The target is a glutaredoxin domain-containing protein from leotiomyceta, possibly just one domain of it: MFILRRLFQTAALPEAMAAAKTKAQQIIDENGVAVFSKSYCPYCNATKRLLDSVGAKYYVLELDQVSDGSEIQSALEEMTGQRTVPNVFINRKHIGGNSDVQARKDDLKDLLAEAGAI

The starting design is a 69-residue minibinder: GQEESLEELDEEELIRMFRDFMEDFFDYYEENRPKNFDPEQFIREFQKWMRDFLRQLRKRLRRRRRKNQ

Co-folded model of the target and the binder:
């Protein structure tokens, strides 16, 4: 019963997925740094602390606090292959999660300057 | 968001929030699996995630109480 209802509901909402992809892409395009986050994710907080430490301007969308958050998360997975949070974009390029951002510490300021975020 | 935060925290909503939390934790764990399973590390990671989840849950309870006063 529930499995059939879930499959049917997924197939019945292609417009919701398209809207979520548009919204995610718009956030990525309009911000030098975009962080798709959940408020209870400790690694989302670690990414924010790193960006704060270098004085970066960044936009955060807390997916657990918006009504279309699950659709946006699924859209991000379709667009990038990554479902996990944080999901980070700099200068419209997919950087990845917290480990990926931390691994870029040596050139992070250059990336941020190129994005206009510092 | 803001109008959804006015909803009562009933059993169905609590279960949904916990399910979403567990899905995110297991997605993170699967993406970051250690080469060899370390149960103490697994428990430490789960505790870190749970601490932040409970903090968010308490915030939702505080917002509801302010509205009821």
């Amino acid at each position: 019963m529930f499995i059939l209802r879930r499959l049917f509901q997924t197939a019945a909402l292609p417009e919701a997925m398209a809207a979520a992809k548009t919204k995610a892409q718009q956030i990525i395009d309009e911000n030098g740094v975009a962080v798709f986050s959940k408020s209870y994710c400790p690694y989302c907080n670690a990414t924010k602390r790193l960006l704060d430490s270098v004085g970066a301007k960044y936009y955060v969308l807390e997916l657990d606090q918006v009504s279309d958050g699950s659709e946006i998360q699924s859209a991000l997975e379709e667009m990038t292959g990554q479902r996990t949070v944080p999901n980070v974009f700099i200068n419209r390029k997919h950087i990845g999660g917290n480990s990926d951002v931390q691994a870029r510490k040596d050139d992070l300021k250059d990336l941020l300057a190129e994005a206009g975020a510092i | 968001g803001q109008e959804e935060s006015l909803e009562e925290l009933d059993e169905e909503e609590l279960i949904r929030m916990f399910r979403d939390f567990m899905e995110d934790f297991f997605d993170y764990y699967e993406e970051n699996r250690p080469k060899n399973f370390d149960p103490e590390q697994f428990i430490r990671e789960f505790q870190k995630w749970m601490r932040d989840f409970l903090r968010q849950l308490r915030k939702r309870l505080r917002r509801r109480r302010r509205k009821n006063q």

The site on the target comprises loop residues Lys38, Ser39, Tyr40, Cys41, Asp64 and Gln82 through Val85, with helical Pro42, Tyr43 and Gln73. Two binder helices face it. Every structure here, and every gain, loss or tie, is a computational estimate, not a measurement. Each round mutates the binder's running best and is compared with it.

How is predicted binding affected by serine in place of Glu23, methionine in place of Lys48 and tyrosine in place of Asp52? Glu23 has no steady contact, Lys48 rests on target Pro42 and hydrogen-bonds to Tyr43, and Asp52 meets target Tyr40.

Positively, and all three carry forward. Ser23 makes no lasting contact, Met48 lies against target Pro42 and Tyr43, and Tyr52 touches target Tyr40, Pro42 and Asn45, hydrogen-bonding to the last. Uncharged side chains may suit these rings better, though no single mutation can claim the gain.

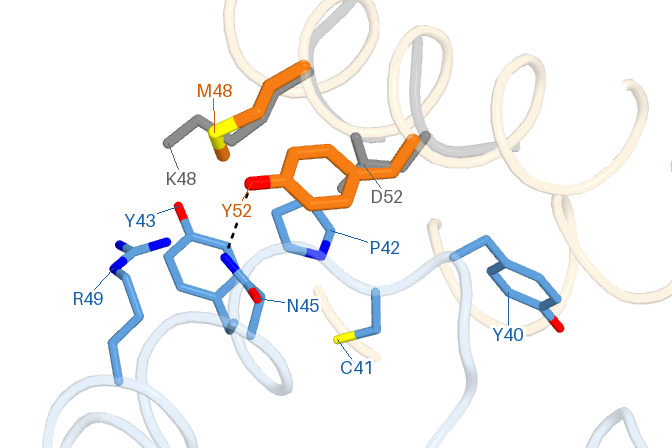
Tyrosine replacing Asp52 and methionine replacing Lys48 near target Tyr40, Pro42, Tyr43 and Asn45, with old side chains gray, new ones orange and target residues blue. Dashes in these pictures mark polar contacts in a single prediction; the text goes by what most predictions agree on, which may be fewer bonds.

Would tryptophan in place of Asp20, valine in place of Asp24 and tyrosine in place of Phe53 improve on the running best? Asp20 grazes target Tyr40 and Phe53 leans on it, while Asp24 forms a salt bridge with target Lys38 and hydrogen-bonds to Tyr40 and Gln73.

No, they are a large predicted step backward. The variant cannot be placed reliably. Valine offers neither Asp24's charge nor its hydrogen bonds, a plausible cause.

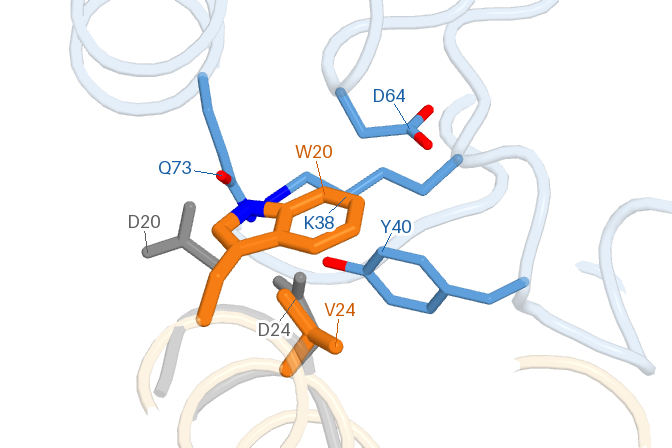
Valine replacing Asp24 and tryptophan replacing Asp20, overlaid on the earlier pose near target Lys38, Tyr40 and Gln73.

Do methionine in place of Tyr28, isoleucine in place of Glu45 and glutamate in place of Phe53 compromise binding? Tyr28 sits against target Tyr43, Glu45 hydrogen-bonds to it, and Phe53 contacts target Tyr40.

Yes, severely, in the prediction. No trustworthy arrangement emerges. Both target tyrosines lose aromatic partners, and a charge in Phe53's greasy spot is probably costly.

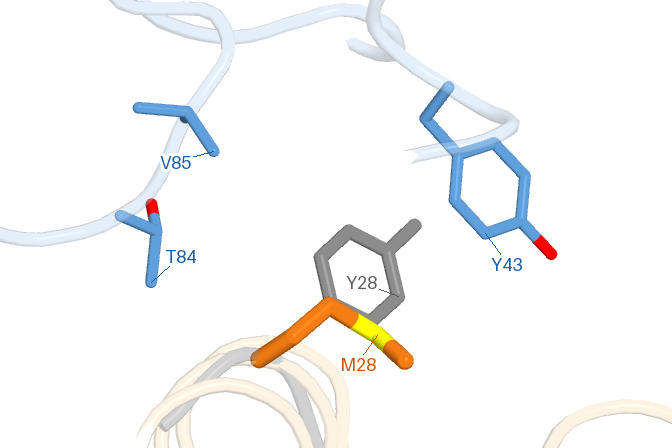
Methionine replacing Tyr28, overlaid on the earlier pose near target Tyr43, Thr84 and Val85.

Is binding preserved with serine in place of Glu31 and isoleucine in place of Trp49? Glu31 hydrogen-bonds to target Thr84, and Trp49 spans target Tyr40, Cys41, Pro42 and Tyr43.

No, predicted binding is greatly reduced, and the binder's position becomes uncertain. Serine may be too short to reach, and isoleucine lacks tryptophan's broad, flat face.

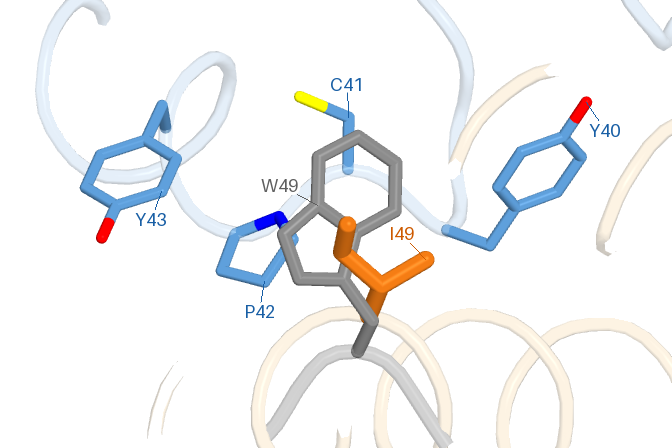
Isoleucine replacing Trp49, overlaid on the earlier pose beside target Tyr40 through Tyr43.

Which label fits aspartate in place of Phe21, methionine in place of Glu31 and isoleucine in place of Met48: beneficial, detrimental or neutral? The old residues contact target Tyr40, Thr84, and the Pro42 and Tyr43 pair, respectively.

Strongly detrimental, as computed, with no dependable complex. Putting a charge beside target Tyr40 and removing the hydrogen-bond partner of Thr84 could both contribute.

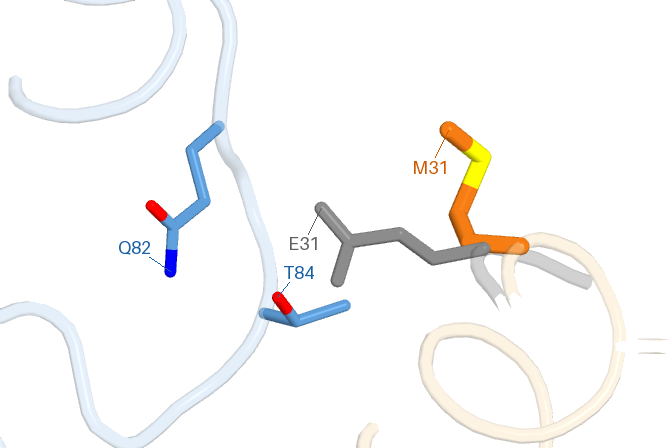
Methionine replacing Glu31, overlaid on the earlier pose near target Gln82 and Thr84.

What happens to binding with serine in place of Asp27, glutamine in place of Glu45 and alanine in place of Trp49? Asp27 pairs with the charge of target Arg83, Glu45 hydrogen-bonds to target Tyr43, and Trp49 covers target Tyr40 through Tyr43.

It is predicted to fall sharply, and the docking is unresolved. Alanine presumably leaves a hollow where the rings were, while serine cannot form the salt bridge.

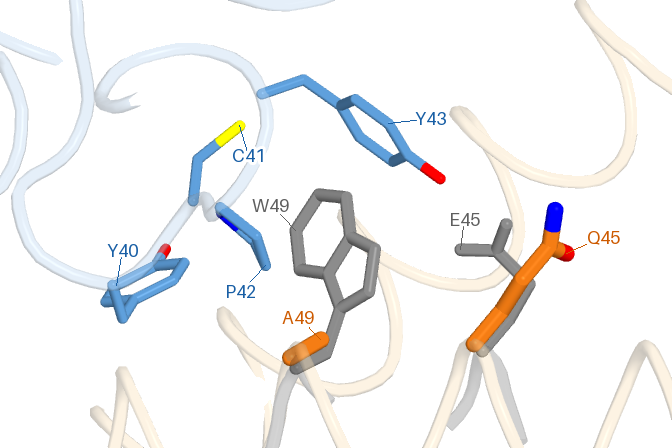
Alanine replacing Trp49 and glutamine replacing Glu45, overlaid on the earlier pose beside target Tyr40 through Tyr43.

Is the running best bettered by histidine in place of Trp49, phenylalanine in place of Tyr52 and glutamine in place of Arg63? Trp49 covers target Tyr40 through Tyr43, Tyr52 touches target Tyr40 and Pro42 and hydrogen-bonds to Asn45, and Arg63 has no regular partner.

No, this is a major predicted setback, without a credible pose. Histidine, smaller and more polar than tryptophan, is the likeliest culprit.

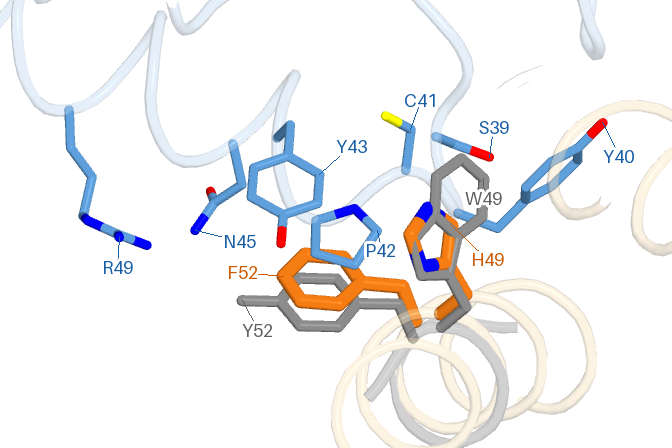
Phenylalanine replacing Tyr52 and histidine replacing Trp49, overlaid on the earlier pose near target Tyr40, Pro42, Tyr43 and Asn45.

Is binding compromised by glutamine in place of Glu31, tyrosine in place of Phe53 and leucine in place of Gln56? Glu31 hydrogen-bonds to target Thr84, Phe53 meets target Tyr40, and Gln56 touches target Ser39 and Tyr40, hydrogen-bonding to the serine.

Yes, predicted binding weakens. Tyr53 and Leu56 still meet target Tyr40, but Leu56 misses Ser39 and Gln31 only skims Thr84. Losing hold at both places may explain it.

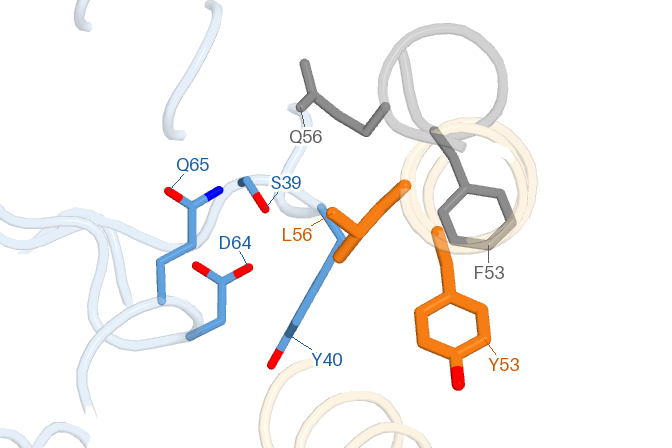
Leucine replacing Gln56 and tyrosine replacing Phe53 near target Ser39, Tyr40 and Asp64.

Does binding hold up with threonine in place of Glu31, the partner of target Thr84, and methionine in place of Phe53, which adjoins target Tyr40?

No, the computed drop is large. Met53 keeps its contact, but Thr31 hardly reaches target Thr84 and binder Gln56 leaves target Tyr40. Binder Asp27 gains a hydrogen bond to target Gln9, and Tyr52 now touches target Cys41. These apparently cannot offset the lost hydrogen bond and ring.

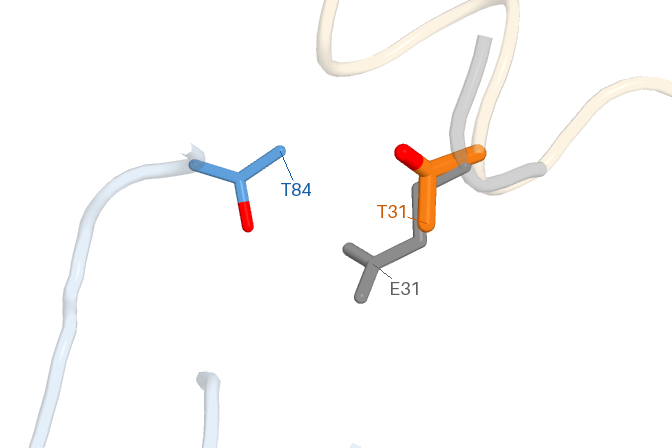
Threonine replacing Glu31 beside target Thr84, with the old binder overlaid on the new pose.

Are tyrosines in place of Asp20, which brushes target Tyr40, and Phe53, which presses against it, beneficial, detrimental or neutral?

Highly detrimental, by prediction, with no reliable placement. Tyr53 kept its contact in the eighth round, so suspicion leans toward position 20, although its faint contact explains little.

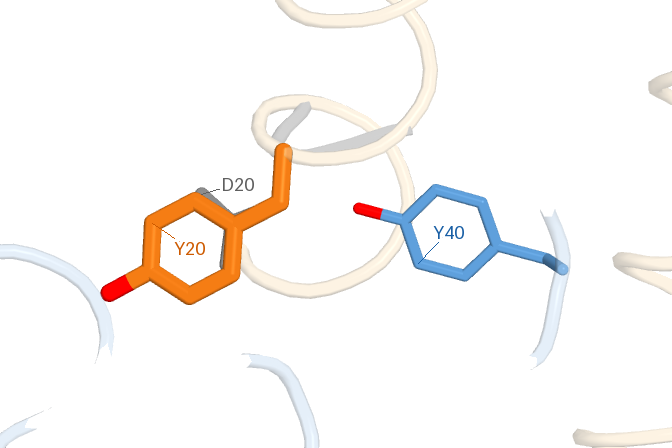
Tyrosine replacing Asp20, overlaid on the earlier pose near target Tyr40.

How does binding respond to tyrosines in place of Phe21 and Trp49? Both old residues contact target Tyr40, and Trp49 continues across to Tyr43.

Very negatively, in the model, which settles on no convincing complex. Every variant lacking Trp49 has fared this way, suggesting that its full double ring matters, though it is never mutated alone.

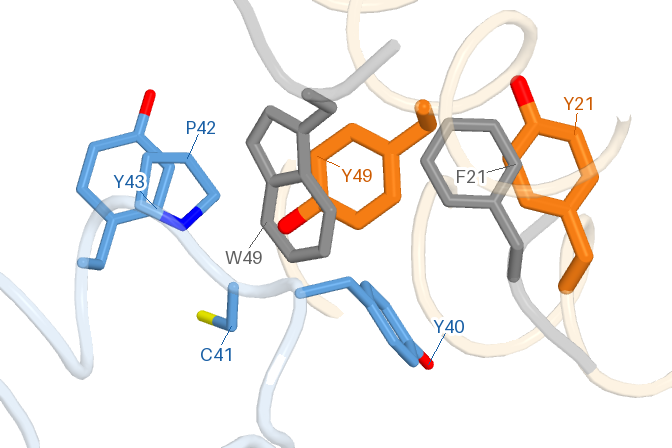
Tyrosines replacing Trp49 and Phe21 beside target Tyr40 through Tyr43.

Would glutamate in place of Asp20 and leucine in place of Glu45 be an improvement? Asp20 lightly touches target Tyr40, and Glu45 hydrogen-bonds to target Tyr43.

No, predicted binding is far poorer and the pose is in doubt. Leucine cannot accept a hydrogen bond from tyrosine, but the longer acid at position 20 may share the blame.

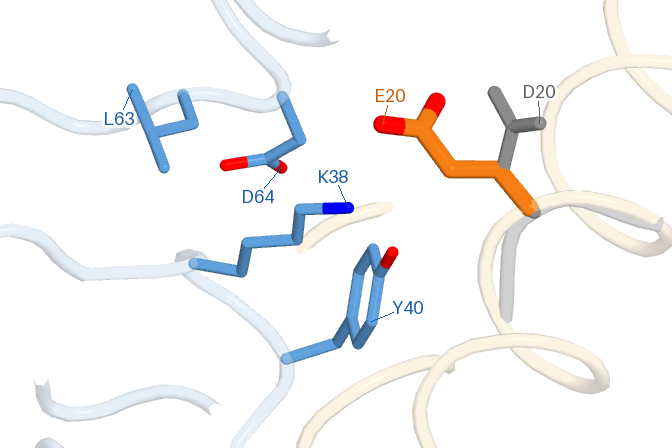
Glutamate replacing Asp20, overlaid on the earlier pose near target Lys38, Tyr40 and Asp64.

Do phenylalanine in place of Tyr28 and alanine in place of Glu45 harm binding? Tyr28 lies against target Tyr43, and Glu45 hydrogen-bonds to it.

Yes, the predicted harm is large. Phe28 still meets target Tyr43, but Ala45 loses touch, which points to the missing hydrogen bond. New contacts of binder Phe26 with target Phe8 and binder Glu30 with target Met1 bring no rescue.

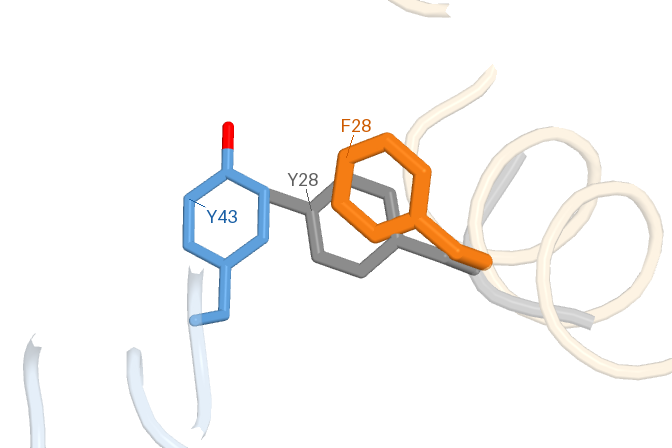
Phenylalanine replacing Tyr28 beside target Tyr43, with the old binder overlaid on the new pose.

Is binding maintained with aspartate in place of Glu45, the hydrogen-bond partner of target Tyr43, and threonine in place of Gln56, which engages target Ser39 and Tyr40?

No, it is predicted to be much reduced. Thr56 hydrogen-bonds to target Ser39 but leaves Tyr40, and Asp45 has no steady contact. Charge alone seems insufficient at position 45 without glutamate's reach.

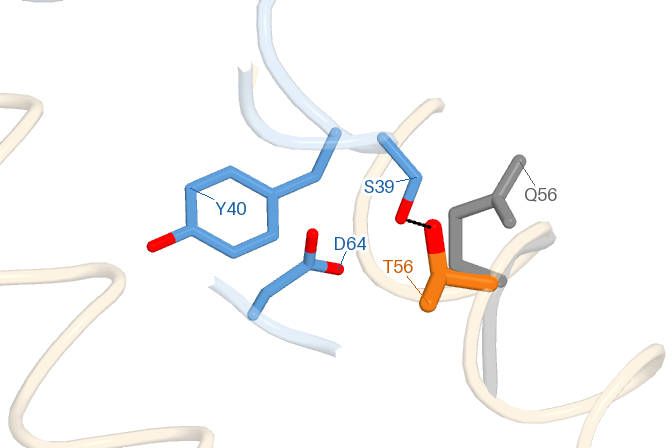
Threonine replacing Gln56 near target Ser39 and Tyr40, with the old binder overlaid on the new pose.

Beneficial, detrimental or neutral: which describes glycine in place of Tyr52 and valine in place of Gln56? Tyr52 contacts target Tyr40, Pro42 and Asn45, and Gln56 contacts target Ser39 and Tyr40, each making hydrogen bonds.

Beneficial, as predicted, and both carry forward. Gly52 only grazes target Tyr40, while Val56 nestles against Ser39 and Tyr40. The hydrogen bonds prove dispensable in this combination. Compact side chains may seat the helix better, but the contacts alone do not explain the gain.

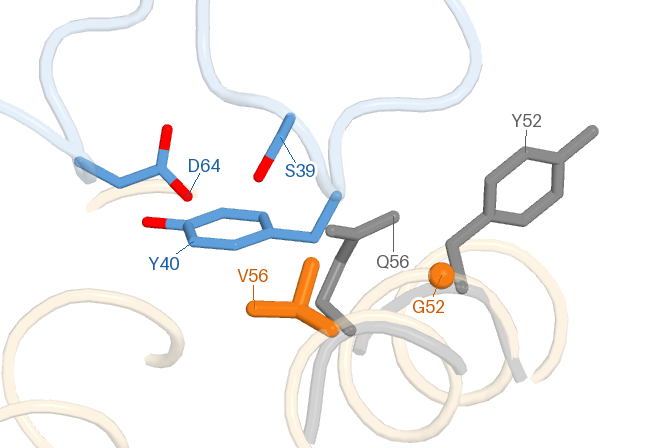
Valine replacing Gln56 and glycine replacing Tyr52 near target Ser39 and Tyr40, with the old binder overlaid on the new pose.

How is binding affected by tyrosine in place of Phe18, methionine in place of Phe21 and arginine in place of Asn32? Only Phe21 has a steady contact, with target Tyr40.

Negatively, the model suggests. Met21 keeps that contact and the other two make none, but binder Met48 slips off target Tyr43, perhaps through a small shift of the helices.

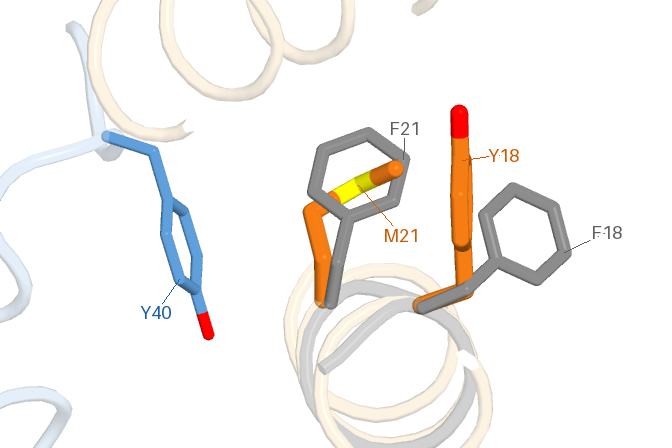
Methionine replacing Phe21 and tyrosine replacing Phe18, shown with target Tyr40.

Do glutamate in place of Ser23, arginine in place of Glu30 and tyrosine in place of Arg33 improve on the running best? None of the old residues steadily touches the target.

No, they are a predicted step backward. Only Tyr33, in the binder's loop, reaches the target, brushing Tyr43. The contacts offer no clear reason.

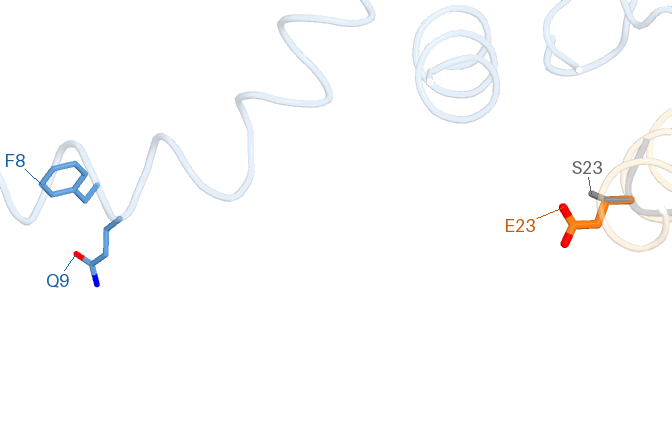
Glutamate replacing Ser23, shown with target Phe8 and Gln9.

Is binding impaired by methionines in place of Ile15, which has no lasting target contact, and Phe21, which rests on target Tyr40?

No, predicted binding is about the same, and the running best stays. Met15 remains out of contact and Met21 meets target Tyr40. A nonpolar chain seems sufficient there, so the sixteenth round's loss probably involves its other mutations.

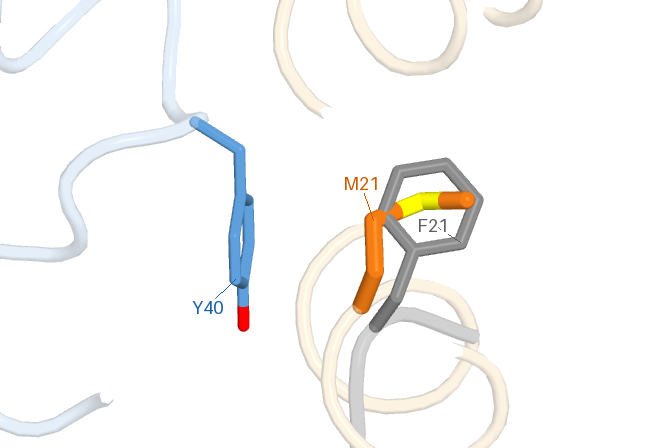
Methionine replacing Phe21 beside target Tyr40.

Is binding preserved with valine in place of Leu14 and arginine in place of Asn32, both without steady target contacts?

No, it is predicted to decline. Neither new residue engages the target, and binder Tyr28 even gains a hydrogen bond to target Tyr43. Arg32 appears in two weaker variants, but the contacts leave the cause open.

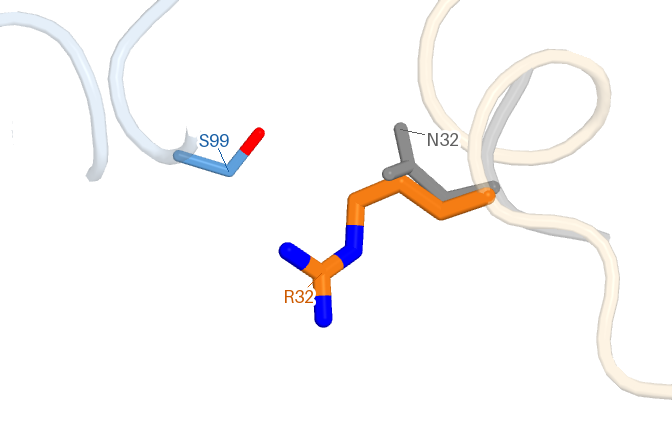
Arginine replacing Asn32, shown with target Ser99.

The best design overall comes from the fifteenth round: GQEESLEELDEEELIRMFRDFMSDFFDYYEENRPKNFDPEQFIREFQMWMRGFLRVLRKRLRRRRRKNQ

It differs from the start by Ser23, Met48, Gly52 and Val56, and is predicted to bind far better, with a confidently modelled interface.

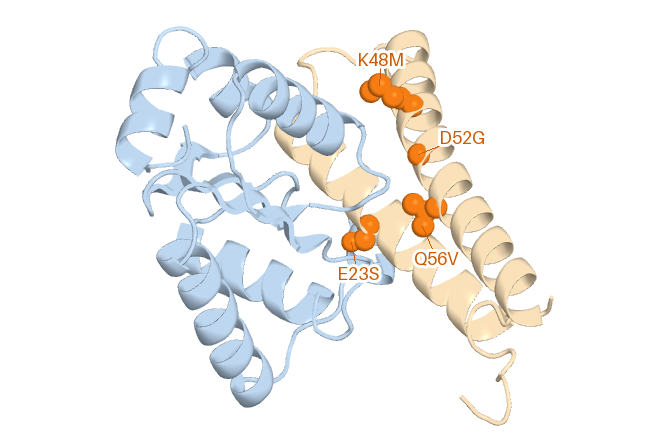
The final complex, with the target pale blue, the binder pale orange and side chains that differ from the start as orange spheres.

The predictions favor nonpolar cover for the target's Tyr40 through Tyr43: binder Trp49 across the middle, Phe21 (or methionine) and Phe53 at target Tyr40, and Tyr28 and Met48 at target Tyr43. Small Gly52 and Val56 are favored as a pair. Around this patch, the predictions favor well-placed acids: binder Asp24 for target Lys38, Tyr40 and Gln73, Asp27 for target Arg83, Glu31 for target Thr84, and Glu45 for target Tyr43. They disfavor shrinking Trp49, shortening or neutralizing those acids, charging positions 21 and 53, and replacing Asp20 or Asn32, although each of these lessons rests on mutations made in combination.